User: The target is a periplasmic protein from Neisseria: MKYMISFLKKTFELMSWVLVILIIGTFYDYYQIRQYAELEKKSISNILLYAQKEKFRLESKDKYMRGGYTKYKFIFSEYSNTTFLNFINDLKKDNYLPLDGYGHGFLCRKGESISINIYPEINKFILVWGYPENLCADSN

The starting binder is a nanobody of 116 residues: QLQLVESGGGLVQAGGSMRLSCAASGSIIDDIMGWHRQAPGKQRELVAAILYESTVYDDSVKGRFTISRDNTKNTVYLQMNSLKVEDTAVYYCARNVLEGPPTTYWGQGTQVTVSS

Co-folded model of the target and the binder:
Amino acid sequence: MKYMISFLKKTFELMSWVLVILIIGTFYDYYQIRQYAELEKKSISNILLYAQKEKFRLESKDKYMRGGYTKYKFIFSEYSNTTFLNFINDLKKDNYLPLDGYGHGFLCRKGESISINIYPEINKFILVWGYPENLCADSN
Amino acid sequence: QLQLVESGGGLVQAGGSMRLSCAASGSIIDDIMGWHRQAPGKQRELVAAILYESTVYDDSVKGRFTISRDNTKNTVYLQMNSLKVEDTAVYYCARNVLEGPPTTYWGQGTQVTVSS
């Protein structure tokens, strides 16, 4: 009788601490996911609206999540040299700034990356937004 | 079946104000909502667009027009201040659905006439 009650109390205490640790871990994961979601919503909204201002056609939008990072891939068409540069200038005004040696092809903002590949023969370009990006970790 | 219903157009004197409304039949929370306009003999052009907390405006209306949305009413608004005769056009609400293949839905339009 005494040994069974003592064992059950110790087991219950141990299970309670395990439960507390799991709850704390769940809360931390939820908090992190929420912060990433708010960052991506704002960044993606701005990119899409800057593209719409320049009348780019959105051919596709795909979201990829892997481990601790998120990427969006956009395919845009119906651009000109002028409208493309206007779009890049809007990104620069939004503090997406080029890394040395990349020109307009790779931009950084506080851990966010935008990479751009242009395919002029088919009048399309691919924009990939990513977070977090290590190459952009020390950007402002 | 109507997907987008514009209202609020009409006649107004130059320098005046007008508010357009666009009610959608379903949730607009994840869509780009916008206003376009078409003057006689001209192509339809973007006036303003909104997605979540982000907005964009054509340079000709920046500072005079304000786009906003009420997600509980599935309604988007265009507040037009300091109206000019050159703002005279048919104004169209647009819904750009981003889930799946990108698709645009248009309202029937509402006439805005600015008299001098």

How does it sit on the target?

Model: It lies mainly against a helical stretch, using CDR2. With each chain numbered sequentially, not by an antibody scheme, binder Leu51 rests on target Ser45, Leu48 and Leu49, and binder Tyr52, Ser54 and Val56 make contacts nearby. Binder Leu46, in the framework, and Asn96, in CDR3, meet target Gln52, while binder Pro102 reaches Leu58 and Glu59 on a target strand. These structures, and every verdict on whether a mutation strengthens, weakens or maintains binding, are computed rather than measured.

User: What does Glu53Asp do to the binder?

Model: Glu53 is in CDR2 but has no stable contact with the target. Shortening it lowers predicted affinity, so the starting design remains the incumbent, the best so far. The mutant cannot be placed reliably on the target, and the contacts do not explain why.

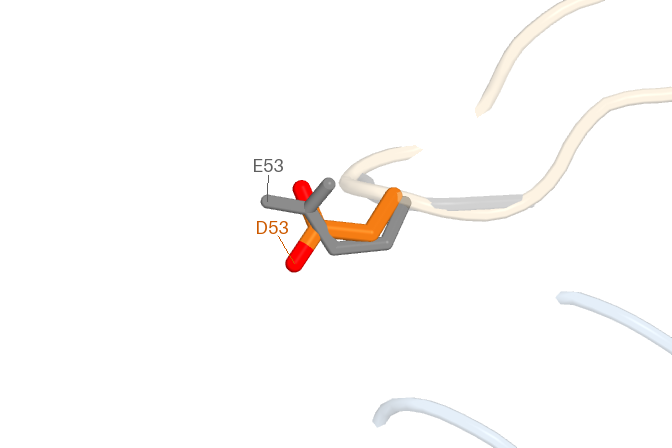
Glu53Asp, with the old side chain gray and the new one orange; target residues are blue in these close-ups, though none is near enough to appear here. In every panel, a dashed line is a polar contact in that particular model; the description keeps to bonds found in a majority of the models.

User: What about Leu98Tyr?

Model: Leu98, in CDR3, grazes target Leu48, Leu58 and Lys61. Predicted affinity is lower with tyrosine, and leucine stays. No dependable binding geometry emerges, perhaps because a large ring with a polar tip fits poorly beside the two target leucines.

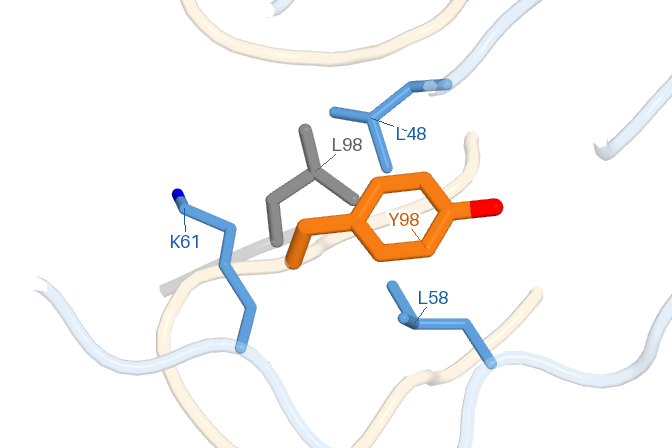
Leu98Tyr, overlaid on the earlier design's pose, with target Leu48, Leu58 and Lys61.

User: And Ala49Phe?

Model: Ala49, in CDR2, lies just within reach of target Leu49 and Gln52. This mutant has lower predicted affinity and is set aside. Its placement is uncertain, but a phenyl ring may need more room than the helix leaves around alanine's methyl group.

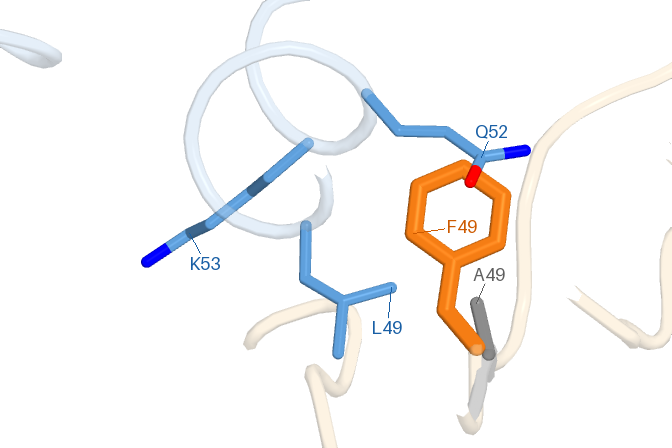
Ala49Phe, overlaid on the earlier design's pose, with target Leu49, Gln52 and Lys53.

User: How does Ser54Thr fare?

Model: Ser54, in CDR2, sits against target Ser45 and hydrogen-bonds to target Asn46. Threonine gives lower predicted affinity, so serine is retained. The mutant has no trustworthy pose. Threonine still offers a hydroxyl, but its extra methyl could crowd the helix or turn that hydroxyl away from its partner.

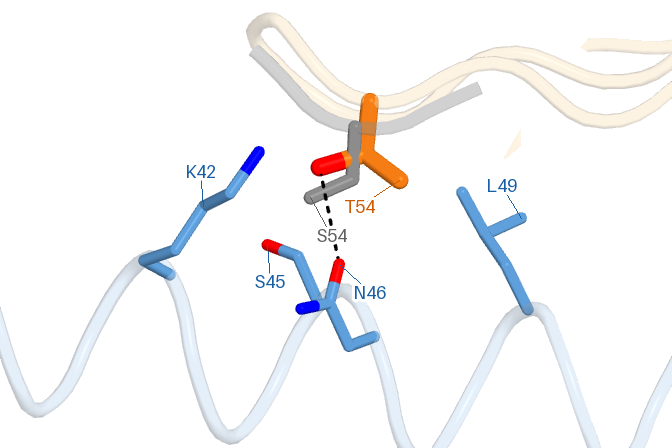
Ser54Thr beside target Lys42, Ser45, Asn46 and Leu49.

User: What happens with Pro101Thr?

Model: Pro101, in CDR3, makes no consistent contact with the target. Predicted affinity is far higher with threonine, and this mutant becomes the incumbent. Thr101 has no consistent target contact either, and the hydrogen bond from binder Asn96 to target Gln52 is lost, so the contacts do not account for the gain. One possibility is that removing proline's backbone constraint lets the loop take a more suitable shape.

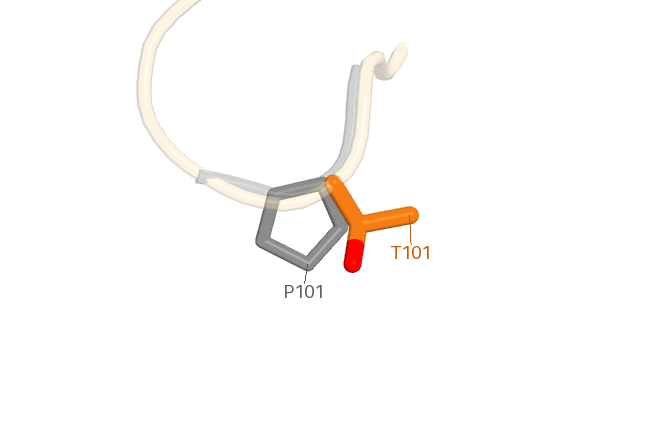
Pro101Thr, with no target residue close enough to be drawn.

User: With Thr101 in place, what does Ile32Val do?

Model: Ile32, in CDR1, lightly brushes target Leu48, Leu49 and Gln52. Valine leaves predicted affinity far lower, and the incumbent stands. Val32 still skims target Leu49 and Gln52 but no longer reaches Leu48. This suggests that even marginal coverage of that hydrophobic surface matters, and that valine is a carbon too short to provide it.

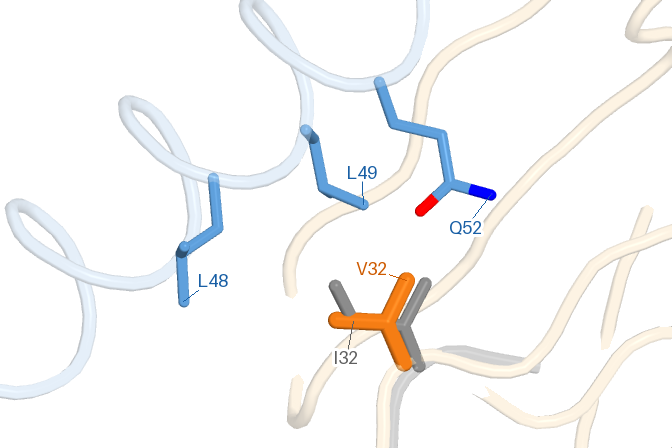
Ile32Val with target Leu48, Leu49 and Gln52.

User: And Ile32Leu?

Model: This replaces the same isoleucine, with its light touch on those three target residues. Predicted affinity is essentially unchanged, so Ile32 is kept. Leu32 packs more fully against all three, but binder Ser54 loses its packing on target Ser45. The gain in one place may offset the loss in the other.

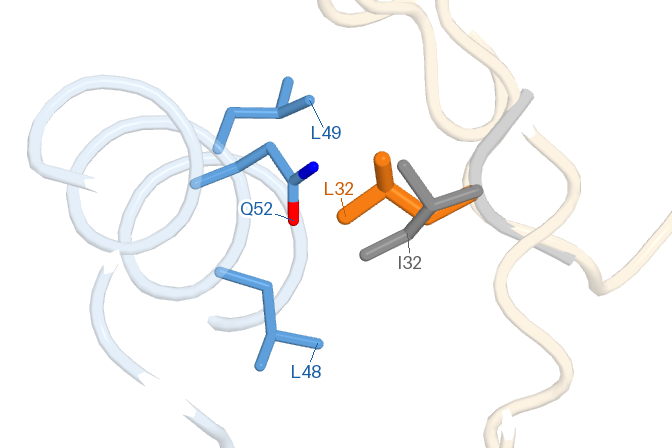
Ile32Leu with target Leu48, Leu49 and Gln52.

User: What about Ile32Tyr?

Model: Again the starting point is Ile32 at the edge of target Leu48, Leu49 and Gln52. With tyrosine, predicted affinity is much lower, and the mutation is dropped. No convincing arrangement of the complex is found. Taken together, the substitutions suggest a space suited to a medium aliphatic side chain, with valine too small and tyrosine too bulky or polar.

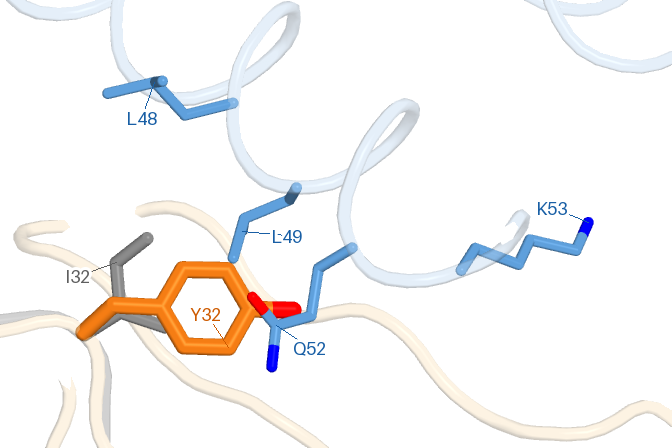
Ile32Tyr, overlaid on the earlier design's pose, with target Leu48, Leu49, Gln52 and Lys53.

User: How does Val56Pro compare with the incumbent?

Model: Val56, in CDR2, lies against target Leu49 and Lys53. The mutant comes out far lower in predicted affinity, so valine stays. Its contacts cannot be read with confidence. Proline removes a backbone hydrogen-bond donor and restricts the chain, which could distort the segment that faces the helix.

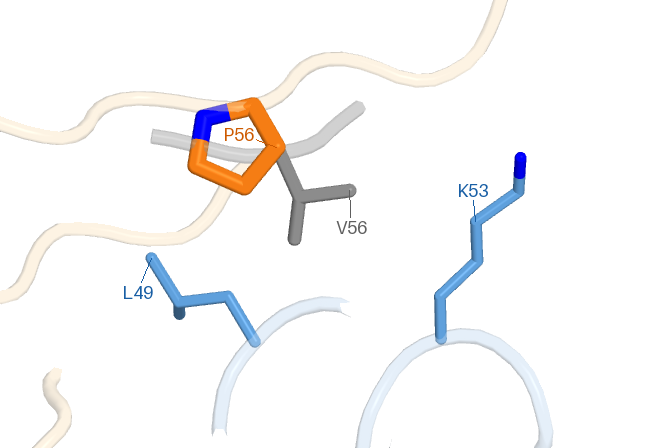
Val56Pro beside target Leu49 and Lys53.

User: And Tyr52Pro?

Model: Tyr52, also in CDR2, leans on target Lys41. Proline makes predicted affinity much lower and is not carried forward. The binder's position becomes uncertain. A likely cost is the loss of a ring that can lie along lysine's hydrocarbon stem, and proline may also bend the loop next to binder Leu51.

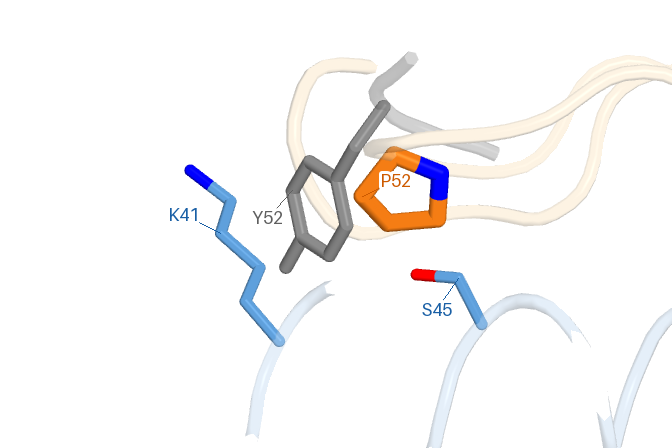
Tyr52Pro, overlaid on the earlier design's pose, with target Lys41 and Ser45.

User: What does Asn96Leu do?

Model: In the incumbent, Asn96 of CDR3 only grazes target Gln52, its former hydrogen-bond partner. Predicted affinity is higher with leucine, so the incumbent now carries both Leu96 and Thr101. Leu96 itself still just grazes target Gln52, but binder Ile32 now packs against target Leu48 and Gln52. The benefit may be indirect, with a nonpolar side chain helping to seat Ile32 on the helix.

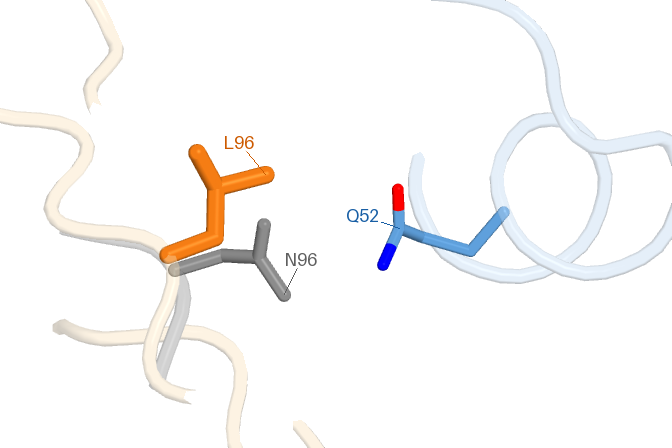
Asn96Leu beside target Gln52.

User: On that background, what about Leu51Asp?

Model: Leu51, in CDR2, covers target Ser45, Leu48 and Leu49. Aspartate gives far lower predicted affinity, and the incumbent holds. The mutant has no well-defined pose, plausibly because a short, charged side chain would have to shed water against two leucines that offer nothing in compensation.

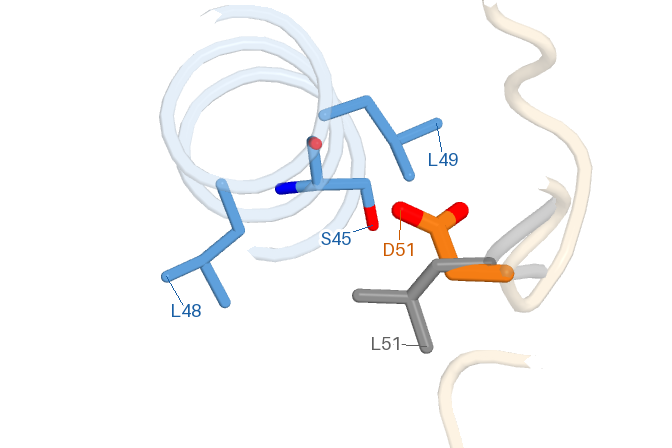
Leu51Asp, overlaid on the earlier design's pose, with target Ser45, Leu48 and Leu49.

User: How does Leu98Lys fare?

Model: In the current incumbent, Leu98 rests against target Leu48. Predicted affinity is much lower for this mutant, so leucine remains. The new contacts are unresolved, but lysine would bring a positive charge close to the target's leucines and its Lys61. Along with the tyrosine result, this points to a preference for a moderately sized, nonpolar side chain.

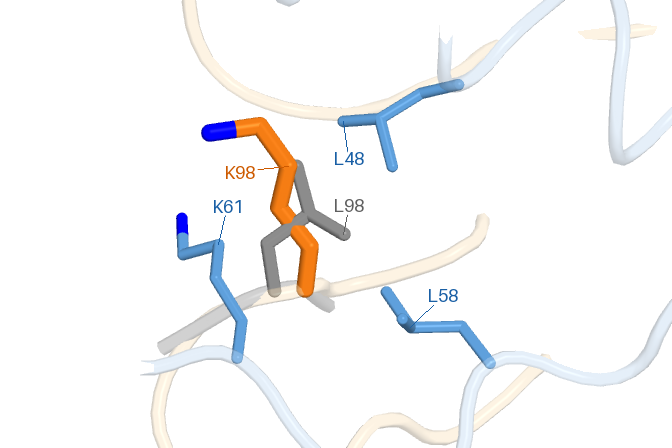
Leu98Lys with target Leu48, Leu58 and Lys61.

User: And Leu51Lys?

Model: This removes the leucine lying across target Ser45, Leu48 and Leu49. The result is far lower predicted affinity, leaving the incumbent in place. As with aspartate, the binder cannot be positioned reliably. Since both charges fare badly, the likely problem is the loss of a hydrophobic match, whatever the sign of the charge.

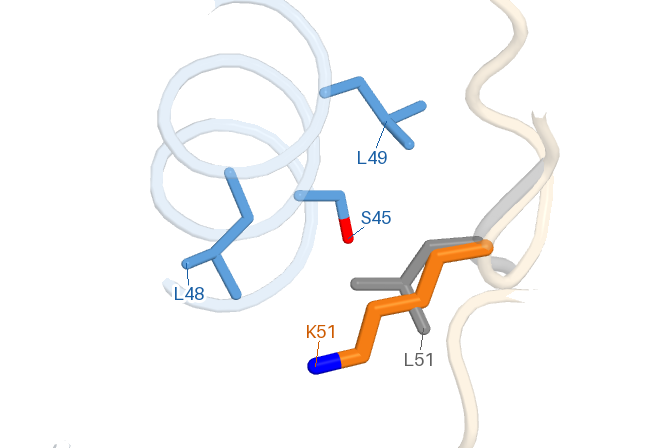
Leu51Lys, overlaid on the earlier design's pose, with target Ser45, Leu48 and Leu49.

User: What happens with Tyr52Trp?

Model: Tyr52 still rests on target Lys41. Predicted affinity stays about level, and the incumbent keeps tyrosine. Trp52 maintains the contact with target Lys41 and adds one with Ser45, while binder Ser54 stops packing on that same serine. Unlike proline, another aromatic ring seems able to do the job, though its extra size appears only to trade one contact for another.

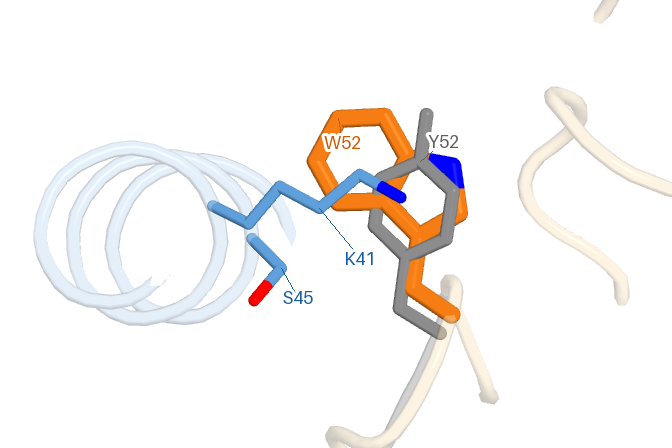
Tyr52Trp beside target Lys41 and Ser45.

User: Which design is best overall?

Model: It is the one carrying Asn96Leu and Pro101Thr: QLQLVESGGGLVQAGGSMRLSCAASGSIIDDIMGWHRQAPGKQRELVAAILYESTVYDDSVKGRFTISRDNTKNTVYLQMNSLKVEDTAVYYCARLVLEGTPTTYWGQGTQVTVSS

Its predicted affinity is far higher than that of the starting design, although confidence in the modelled interface is only moderate.

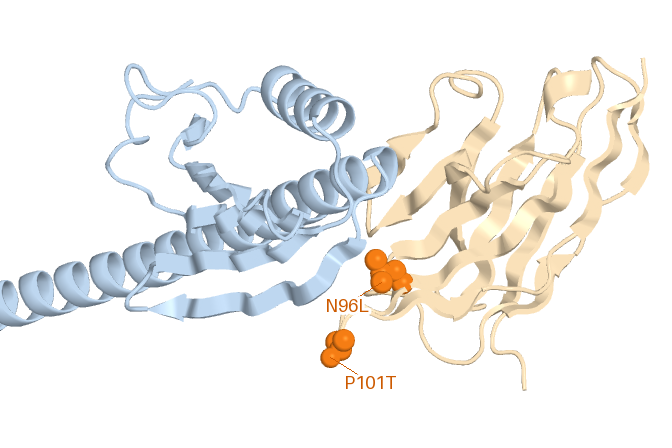
The whole final complex, with the target pale blue, the binder pale orange, and the side chains changed by Asn96Leu and Pro101Thr as orange spheres.

User: What does this target want from a binder?

Model: The predictions favor aliphatic side chains around target Leu48 and Leu49, supplied by binder Ile32, Leu51, Val56 and Leu98, with leucine about as good at position 32. Beside that patch, they favor an aromatic ring at binder position 52 against target Lys41, and a small serine at 54 to hydrogen-bond with target Asn46. Binder Leu46 extends the interface to target Gln52 and Lys53, and binder Pro102 to target Leu58, Glu59 and Ser60. Neither is varied here, nor is binder Lys62, which remains near the like charge of target Lys53.

In CDR3, the predictions prefer leucine to asparagine at 96 and threonine to proline at 101, probably for their influence on neighboring structure, since they make little or no target contact. They argue against charge at binder positions 51 and 98, aromatic bulk at 32, 49 and 98, and proline at 52 and 56. Even the conservative mutations Ile32Val, Glu53Asp and Ser54Thr lower predicted affinity, so chemical similarity alone is a poor guide to what this interface tolerates.